# A minibinder against precorrin-2 dehydrogenase

The target was precorrin-2 dehydrogenase from Halalkalibacterium halodurans.

Target sequence: MTVPVMLNVQNRSVVCVGGGEVAVRKVRSFVKEGAHMTVVSPSLHEQLRPYADNGQIVWKKKKFQPIDLADAWFVLACTNDRALNEQVAIIANKNKQLCYVADDPQSSDVTFPVVKHKGAITVALSTGGASPTLARTLLEEIVSHMPDDMDEILVFLAEARVKVKQRIADESVRRELLKKLATPAVYHQSDRYVWLEEQIKTYTETFGGNDKQ

Starting binder: MRRITTIITIDEDGTLRAYQGDSDDNELEEHTEESSPKTSQAALPFFGMTLTRDKETETLEVS

Predicted structure:
Amino acid sequence: MTVPVMLNVQNRSVVCVGGGEVAVRKVRSFVKEGAHMTVVSPSLHEQLRPYADNGQIVWKKKKFQPIDLADAWFVLACTNDRALNEQVAIIANKNKQLCYVADDPQSSDVTFPVVKHKGAITVALSTGGASPTLARTLLEEIVSHMPDDMDEILVFLAEARVKVKQRIADESVRRELLKKLATPAVYHQSDRYVWLEEQIKTYTETFGGNDKQ
Amino acid sequence: MRRITTIITIDEDGTLRAYQGDSDDNELEEHTEESSPKTSQAALPFFGMTLTRDKETETLEVS
């Protein structure tokens, strides 16, 4: 029913209907990722007030009207009023706008999974209606099996990509080597930098290569 | 900053799906394995893990 995507919200117009506790996390998340956020609500939660005061969001201090959605790319229906949220979703759908409705997956075009970050690693889990608490428990189980040194591994892989691009001309060979490097069998080796150098030397000695630089 | 993204979904019938991608590659690759009425599996190759869902007990095991 859903296709997993990483949605780029940077510089996109987003309108949140509702400024209460339900809206806080979603508004902060979209602002953090560079969305142009407008919040339509008669009142604004204290945690969102600083965002309005420093211009990180535009607060329209009013009750919702359909014209408030006119230019939105993405709509968040995050009020405590179920009937209002349904009205917002109907209007967004008629306008062909993306819409998320708090606590209503049937009316939503988008689902937000439970997410955990560990350094530069993101793991997201969606359980198709399981409680958020159960989903978090499953997610923590998965993360507990991840290596603690992942940041060092990512540094190695970034450096390896540079070296491979500089010293191996054949794109197919580069792709295969980079795939192999991105496996525990390789990146867990204590001498992984030596292993990489040996692989590059073996290629250049076997095929002779036209240019190593 | 370079990111490794993992997305895991469990469908209403208990089917497990897994996707992994690197922000430098701009794509997520699916690593869902075979599913049966009783079990579902998916791989997380970057971590060297296999996830196994028991559909009857609703448990998830990492190996």
């Amino acid at each position: 029913m859903t296709v997993p995507v990483m949605l780029n919200v940077q510089n996109r117009s987003v309108v949140c209907v509702g400024g209460g506790e339900v809206a806080v996390r979603k508004v902060r998340s979209f602002v953090k990722e560079g969305a142009h956020m407008t919040v339509v609500s008669p009142s604004l939660h204290e945690q969102l007030r600083p965002y309005a005061d420093n211009g990180q969001i535009v607060w329209k201090k009013k009750k919702f009207q359909p014209i408030d959605l006119a230019d939105a790319w993405f709509v968040l229906a995050c009020t405590n009023d179920r009937a209002l949220n349904e009205q917002v979703a109907i209007i967004a759908n008629k306008n062909k706008q993306l819409c998320y409705v708090a606590d209503d997956p049937q009316s939503s075009d988008v689902t937000f999974p439970v997410v955990k970050h560990k350094g530069a690693i993101t793991v997201a889990l969606s359980t198709g209606g399981a409680s958020p608490t159960l989903a978090r428990t499953l997610l923590e189980e998965i993360v507990s099996h991840m290596p603690d040194d992942m940041d060092e591994i990512l540094v190695f892989l970034a450096e390896a990509r540079v070296k491979v691009k500089q010293r191996i001309a054949d794109e197919s060979v580069r792709r295969e080597l980079l795939k192999k490097l991105a496996t525990p069998a390789v990146y867990h080796q204590s001498d992984r930098y030596v292993w990489l150098e040996e692989q590059i030397k073996t290629y250049t000695e076997t095929f002779g290569g036209n240019d190593k630089q | 900053m370079r990111r490794i993204t993992t997305i895991i979904t469990i469908d209403e019938d208990g089917t497990l799906r897994a996707y992994q991608g690197d922000s430098d590659d701009n794509e997520l690759e699916e690593h869902t394995e075979e599913s049966s009425p009783k079990t579902s599996q998916a791989a997380l190759p970057f971590f060297g893990m296999t996830l196994t869902r028991d559909k009857e007990t609703e448990t998830l095991e990492v190996s």

All structures were computer models, and every effect on binding was predicted from them rather than measured.

## The first strand and the Phe46 loop

The first design put valine in place of the binder's Ile4, which made backbone hydrogen bonds to target Ala120 and Thr122 and rested against Leu154. The swap was predicted to be harmless but no help, so the starting binder remained the current lead. Valine kept those contacts and also met target Ile121, suggesting that either branched side chain suited this strand position.

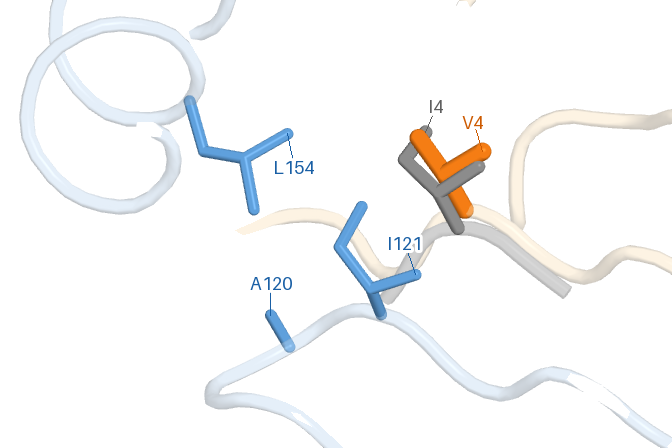
Valine (orange) in place of binder Ile4 (gray), with target Ala120, Ile121 and Leu154 in blue. The close-ups each come from a single predicted structure, whose polar contacts are dashed; the description keeps to bonds found in a majority of the models.

Next came glycine in place of Phe46, a binder loop residue that lay against target Met150, Leu157, Ala182 and Tyr187 and hydrogen-bonded to Tyr187 through its backbone. Computed binding went down. Glycine made no lasting contact with the target, probably because nothing was left to anchor it in that hydrophobic patch.

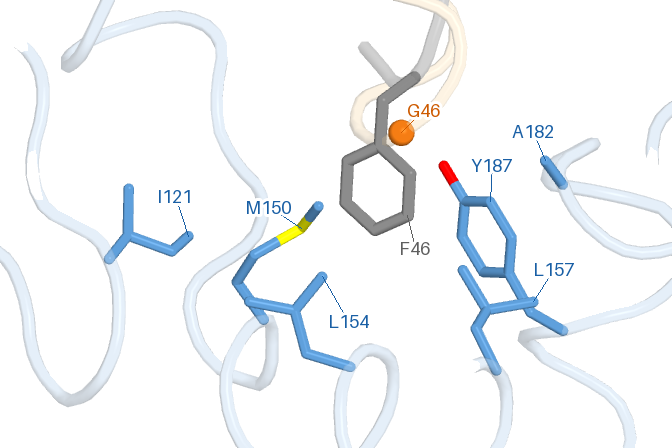
Glycine in place of binder Phe46, with target Met150, Leu157, Ala182 and Tyr187.

Binder Ile8 paired its backbone with target Ala124 and Ser126 and leaned on Leu125. With histidine in its place, the design ranked far lower. It could not be placed reliably on the target, so its contacts were unknown, but a polar ring plausibly fitted poorly where an aliphatic side chain had been.

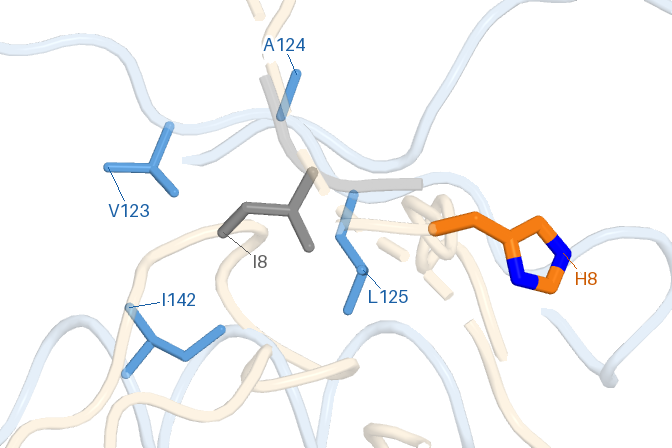
Histidine in place of binder Ile8, laid onto the earlier design's pose, with target Val123, Leu125 and Ile142.

One residue back, arginine was tried in place of binder Ile7, which touched target Pro4. This was predicted to destabilize the complex severely. The binding geometry was again uncertain; a long, charged side chain may have both lost the nonpolar fit against proline and supported the strand less well.

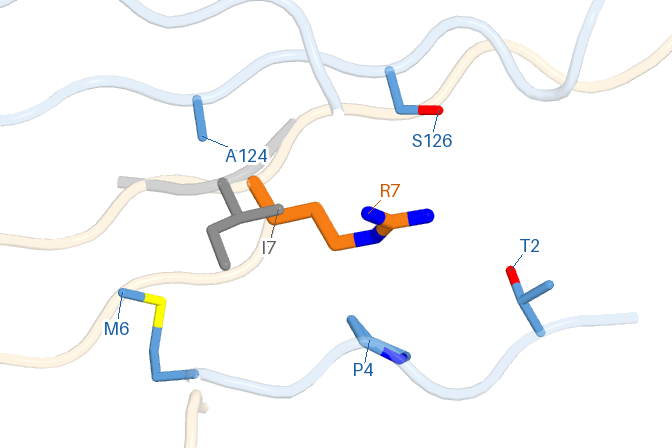
Arginine in place of binder Ile7, with target Pro4, Met6, Ala124 and Ser126.

Tyrosine in place of binder Phe46 added just a hydroxyl to the ring lying among target Met150, Leu157, Ala182 and Tyr187. The design was expected to be a weaker binder than the current lead. Tyrosine hydrogen-bonded to target Arg161 but gave up the original contacts, as though the hydroxyl's need for a partner had drawn the ring off the patch.

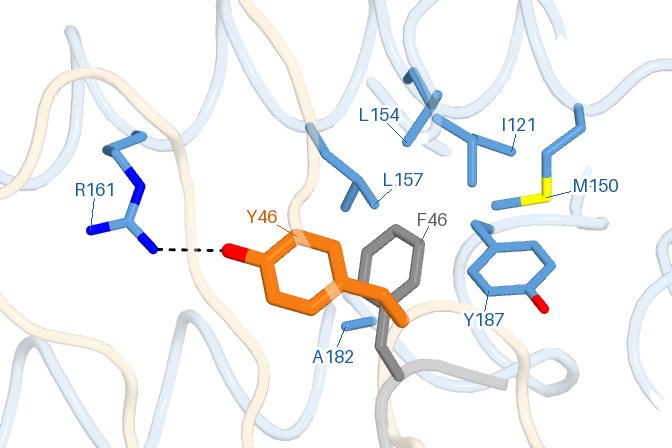
Tyrosine in place of binder Phe46, with target Met150, Leu157, Arg161 and Tyr187.

Another design had glutamate in place of binder Ile8, the strand residue resting on target Leu125. Computed binding fell steeply. No trustworthy arrangement of the complex emerged, though the cost of burying a charge among nonpolar side chains was a likely cause.

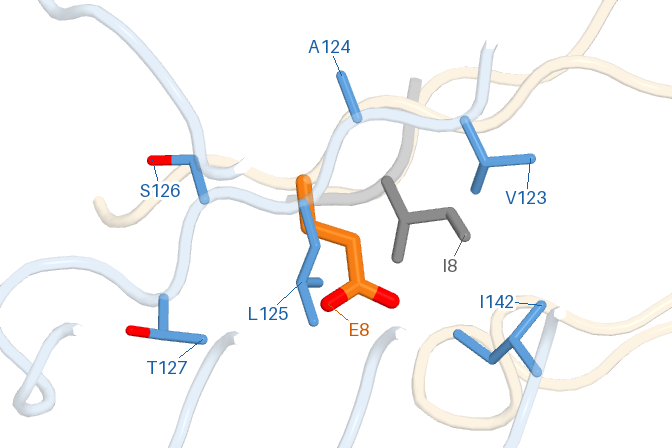
Glutamate in place of binder Ile8, laid onto the earlier design's pose, with target Val123, Leu125 and Ile142.

## The helical surfaces around target Leu138 and Arg161

On the binder's fourth strand, tryptophan went in place of Arg53, which had only grazed target Leu138. The swap was predicted to stabilize the complex, and this design became the current lead. The indole settled against Leu138, and covering that leucine apparently outweighed the packing lost elsewhere: binder Ile10 with target Thr127, and binder Phe46 with target Met150 and Tyr187.

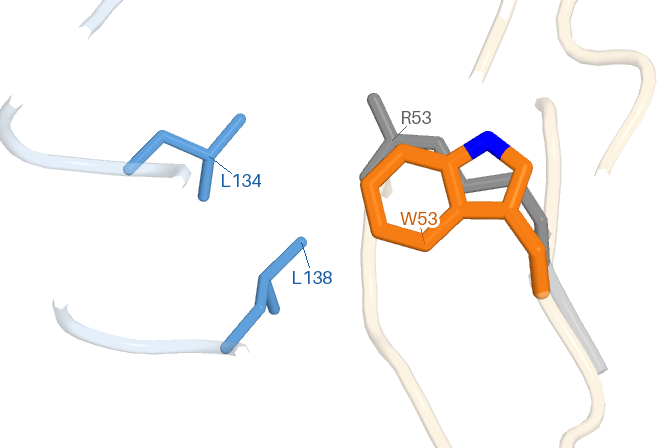
Tryptophan in place of binder Arg53, with target Leu134 and Leu138.

On that background came tyrosine in place of binder Arg2. This loop arginine had hydrogen-bonded to the backbone of target Ala158 and touched both Ala158 and Arg161, bringing like charges close together. The design ranked higher and took over as the current lead, carrying Tyr2 and Trp53.

The ring lay across target Leu154, Leu157, Ala158 and Arg161, so it probably both relieved repulsion and extended the packing. Binder Asp24 gained salt bridges to target Arg161 and Lys165, while binder Asp25 lost its bridge to Arg161. Binder Phe46 regained target Met150, and binder Ile4 let go of target Leu154.

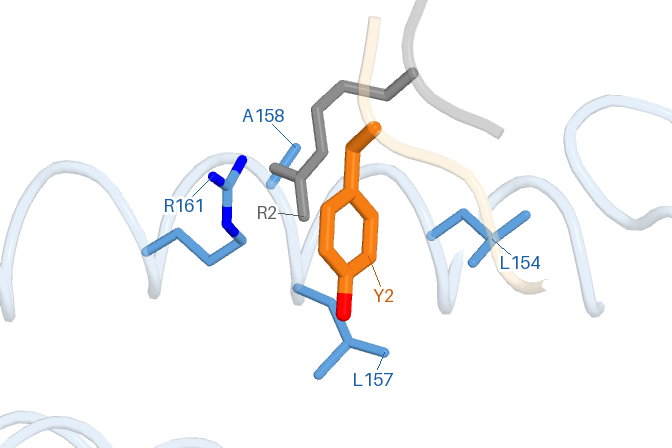
Tyrosine in place of binder Arg2, with target Leu154, Leu157, Ala158 and Arg161.

## The patch around target Tyr187

Proline was then put in place of binder Phe46, which in the current lead touched target Met150, Leu157, Ala182 and Tyr187. The swap was predicted to be harmful. The backbone hydrogen bond to Tyr187 survived but the packing did not, presumably because proline's small ring could not span the patch. Binder Tyr2 also slipped off target Leu157, and binder Val62 off target Ile142.

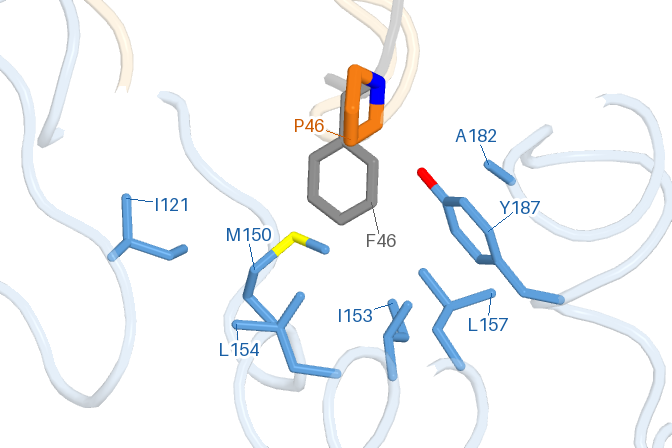
Proline in place of binder Phe46, with target Met150, Leu157, Ala182 and Tyr187.

Aspartate in place of binder Phe46 offered the same hydrophobic patch a short acid. This design ranked lower than the current lead. Aspartate merely brushed target Leu154, Leu157 and Arg161, and binder Asp24 lost its salt bridges. A charge seemed a poor substitute for the ring, even with an arginine nearby.

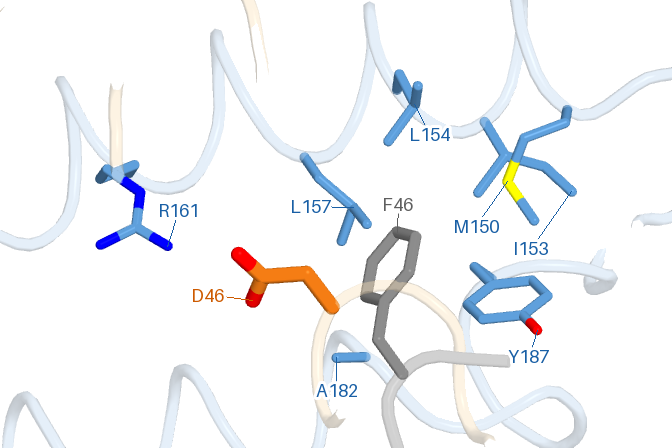
Aspartate in place of binder Phe46, with target Leu154, Leu157, Arg161 and Tyr187.

Glycine in place of binder Phe46 came up again, now alongside Tyr2 and Trp53, taking the ring away from target Met150, Leu157, Ala182 and Tyr187. Computed binding dropped. This time the backbone bond to Tyr187 held, which pointed to side-chain packing as the main thing phenylalanine supplied.

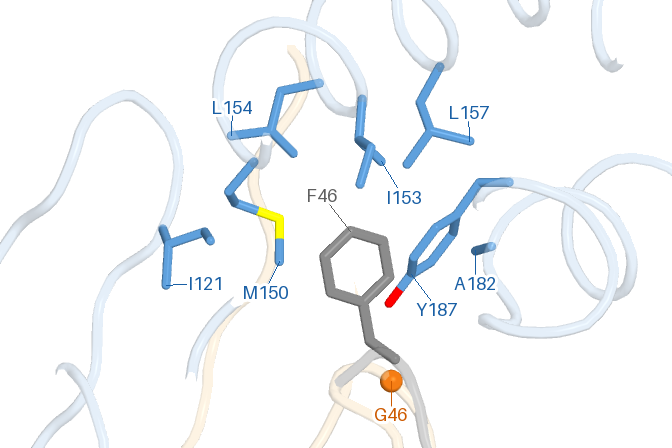
Glycine in place of binder Phe46, with target Met150, Ile153, Leu157 and Tyr187.

Nearby, valine went in place of binder Gly48, a fourth-strand residue that scarcely reached target Pro184. The ranking was essentially unchanged, and the swap was not kept. Valine did make contact with Pro184, but that extra surface appeared to be worth little.

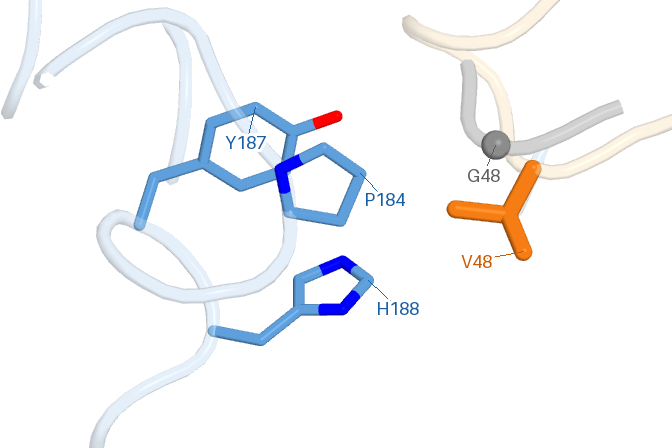
Valine in place of binder Gly48, with target Pro184, Tyr187 and His188.

## The paired strands and the binder's N-terminal loop

The following design had isoleucine in place of binder Thr6, which paired its backbone with target Thr122 and Ala124 and sat against Val123. Computed binding went up, and Ile6 joined Tyr2 and Trp53 in the current lead. Its partners were the same as threonine's, so the contacts alone did not explain the gain; a fully nonpolar branched side chain probably matched Val123 better. Around it, binder Ile4, Ile8 and Phe47 picked up target Ile121, Ile142 and Pro147, respectively, while binder Phe47 and Met49 lost target Val123 and Met146.

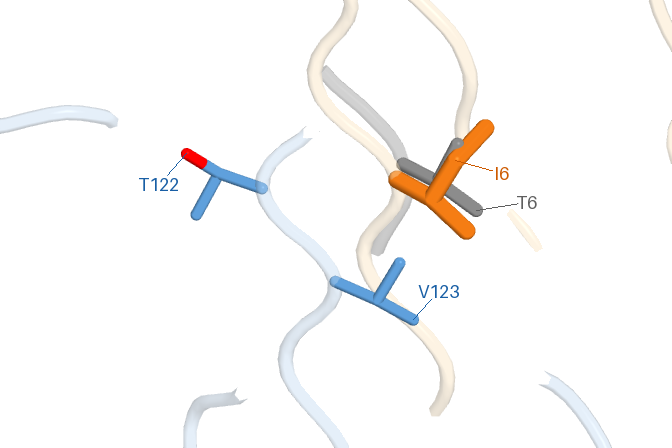
Isoleucine in place of binder Thr6, with target Thr122 and Val123.

Serine was tried in place of binder Ile8, which by now touched target Ile142 as well as Leu125. The result was expected to be a much weaker binder. Serine kept the backbone pairing and still met Leu125, but did not reach Ile142. Together with histidine and glutamate, it suggested that this position needed hydrophobic bulk as well as strand hydrogen bonds.

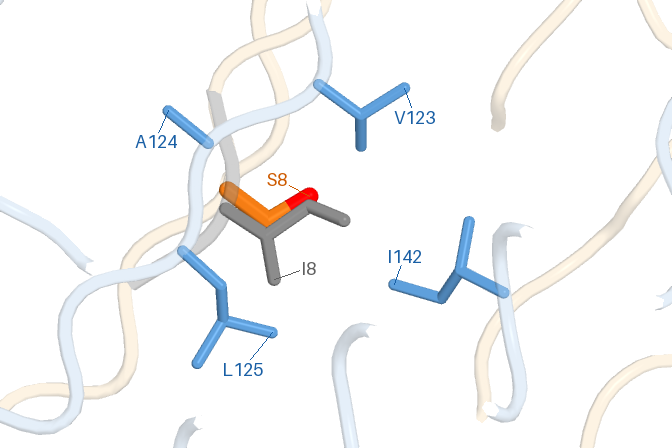
Serine in place of binder Ile8, with target Val123, Ala124, Leu125 and Ile142.

Tryptophan in place of binder Tyr2 enlarged the ring lying over target Leu154, Leu157, Ala158 and Arg161. The swap was predicted to be neutral, so tyrosine stayed. Tryptophan held on to Leu157 and Arg161 and traded the others for target Ala120, implying that this surface could accept either aromatic.

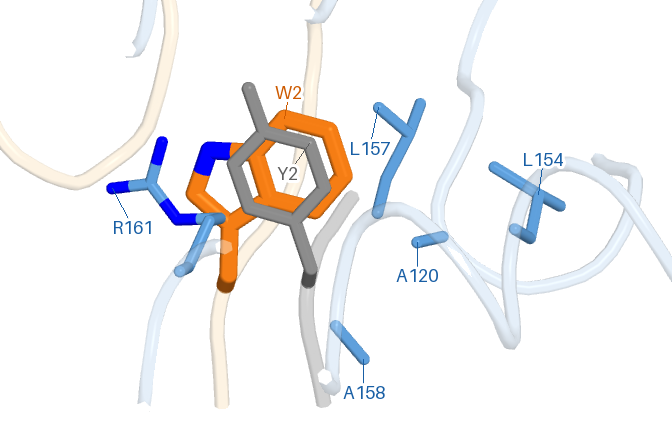
Tryptophan in place of binder Tyr2, with target Ala120, Leu154, Leu157 and Arg161.

## The interface as a whole

The best design combined tyrosine in place of Arg2, isoleucine in place of Thr6 and tryptophan in place of Arg53. It ranked far higher than the starting binder, and its interface was modelled with confidence.

Final binder: MYRITIIITIDEDGTLRAYQGDSDDNELEEHTEESSPKTSQAALPFFGMTLTWDKETETLEVS

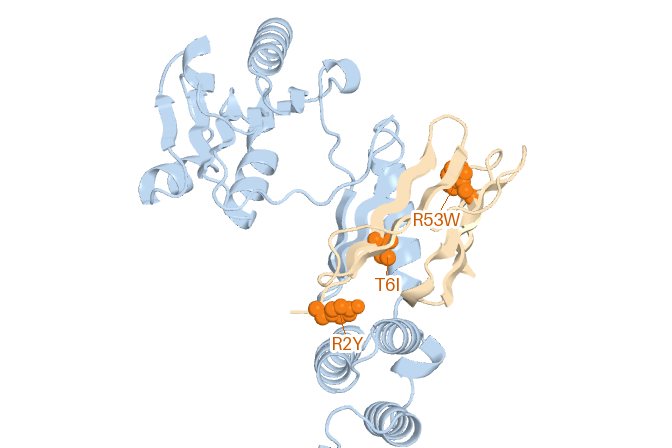
The final complex, with the target pale blue, the binder pale orange and the side chains that differ from the start as orange spheres.

The predictions favored a binder strand paired with the target's backbone from Ala120 to Ser126 and lined with branched hydrophobic side chains: isoleucine or valine at position 4, and isoleucine at 6, 7 and 8. Against the target's helices, they favored tyrosine or tryptophan at binder position 2, tryptophan at 53, and phenylalanine at 46, filling the patch formed by target Met150, Leu157, Ala182 and Tyr187.

They argued most strongly against polar or charged residues at binder position 8 and arginine at 7. They also disfavored shrinking, charging or even hydroxylating binder Phe46, and leaving an arginine at binder position 2 beside target Arg161.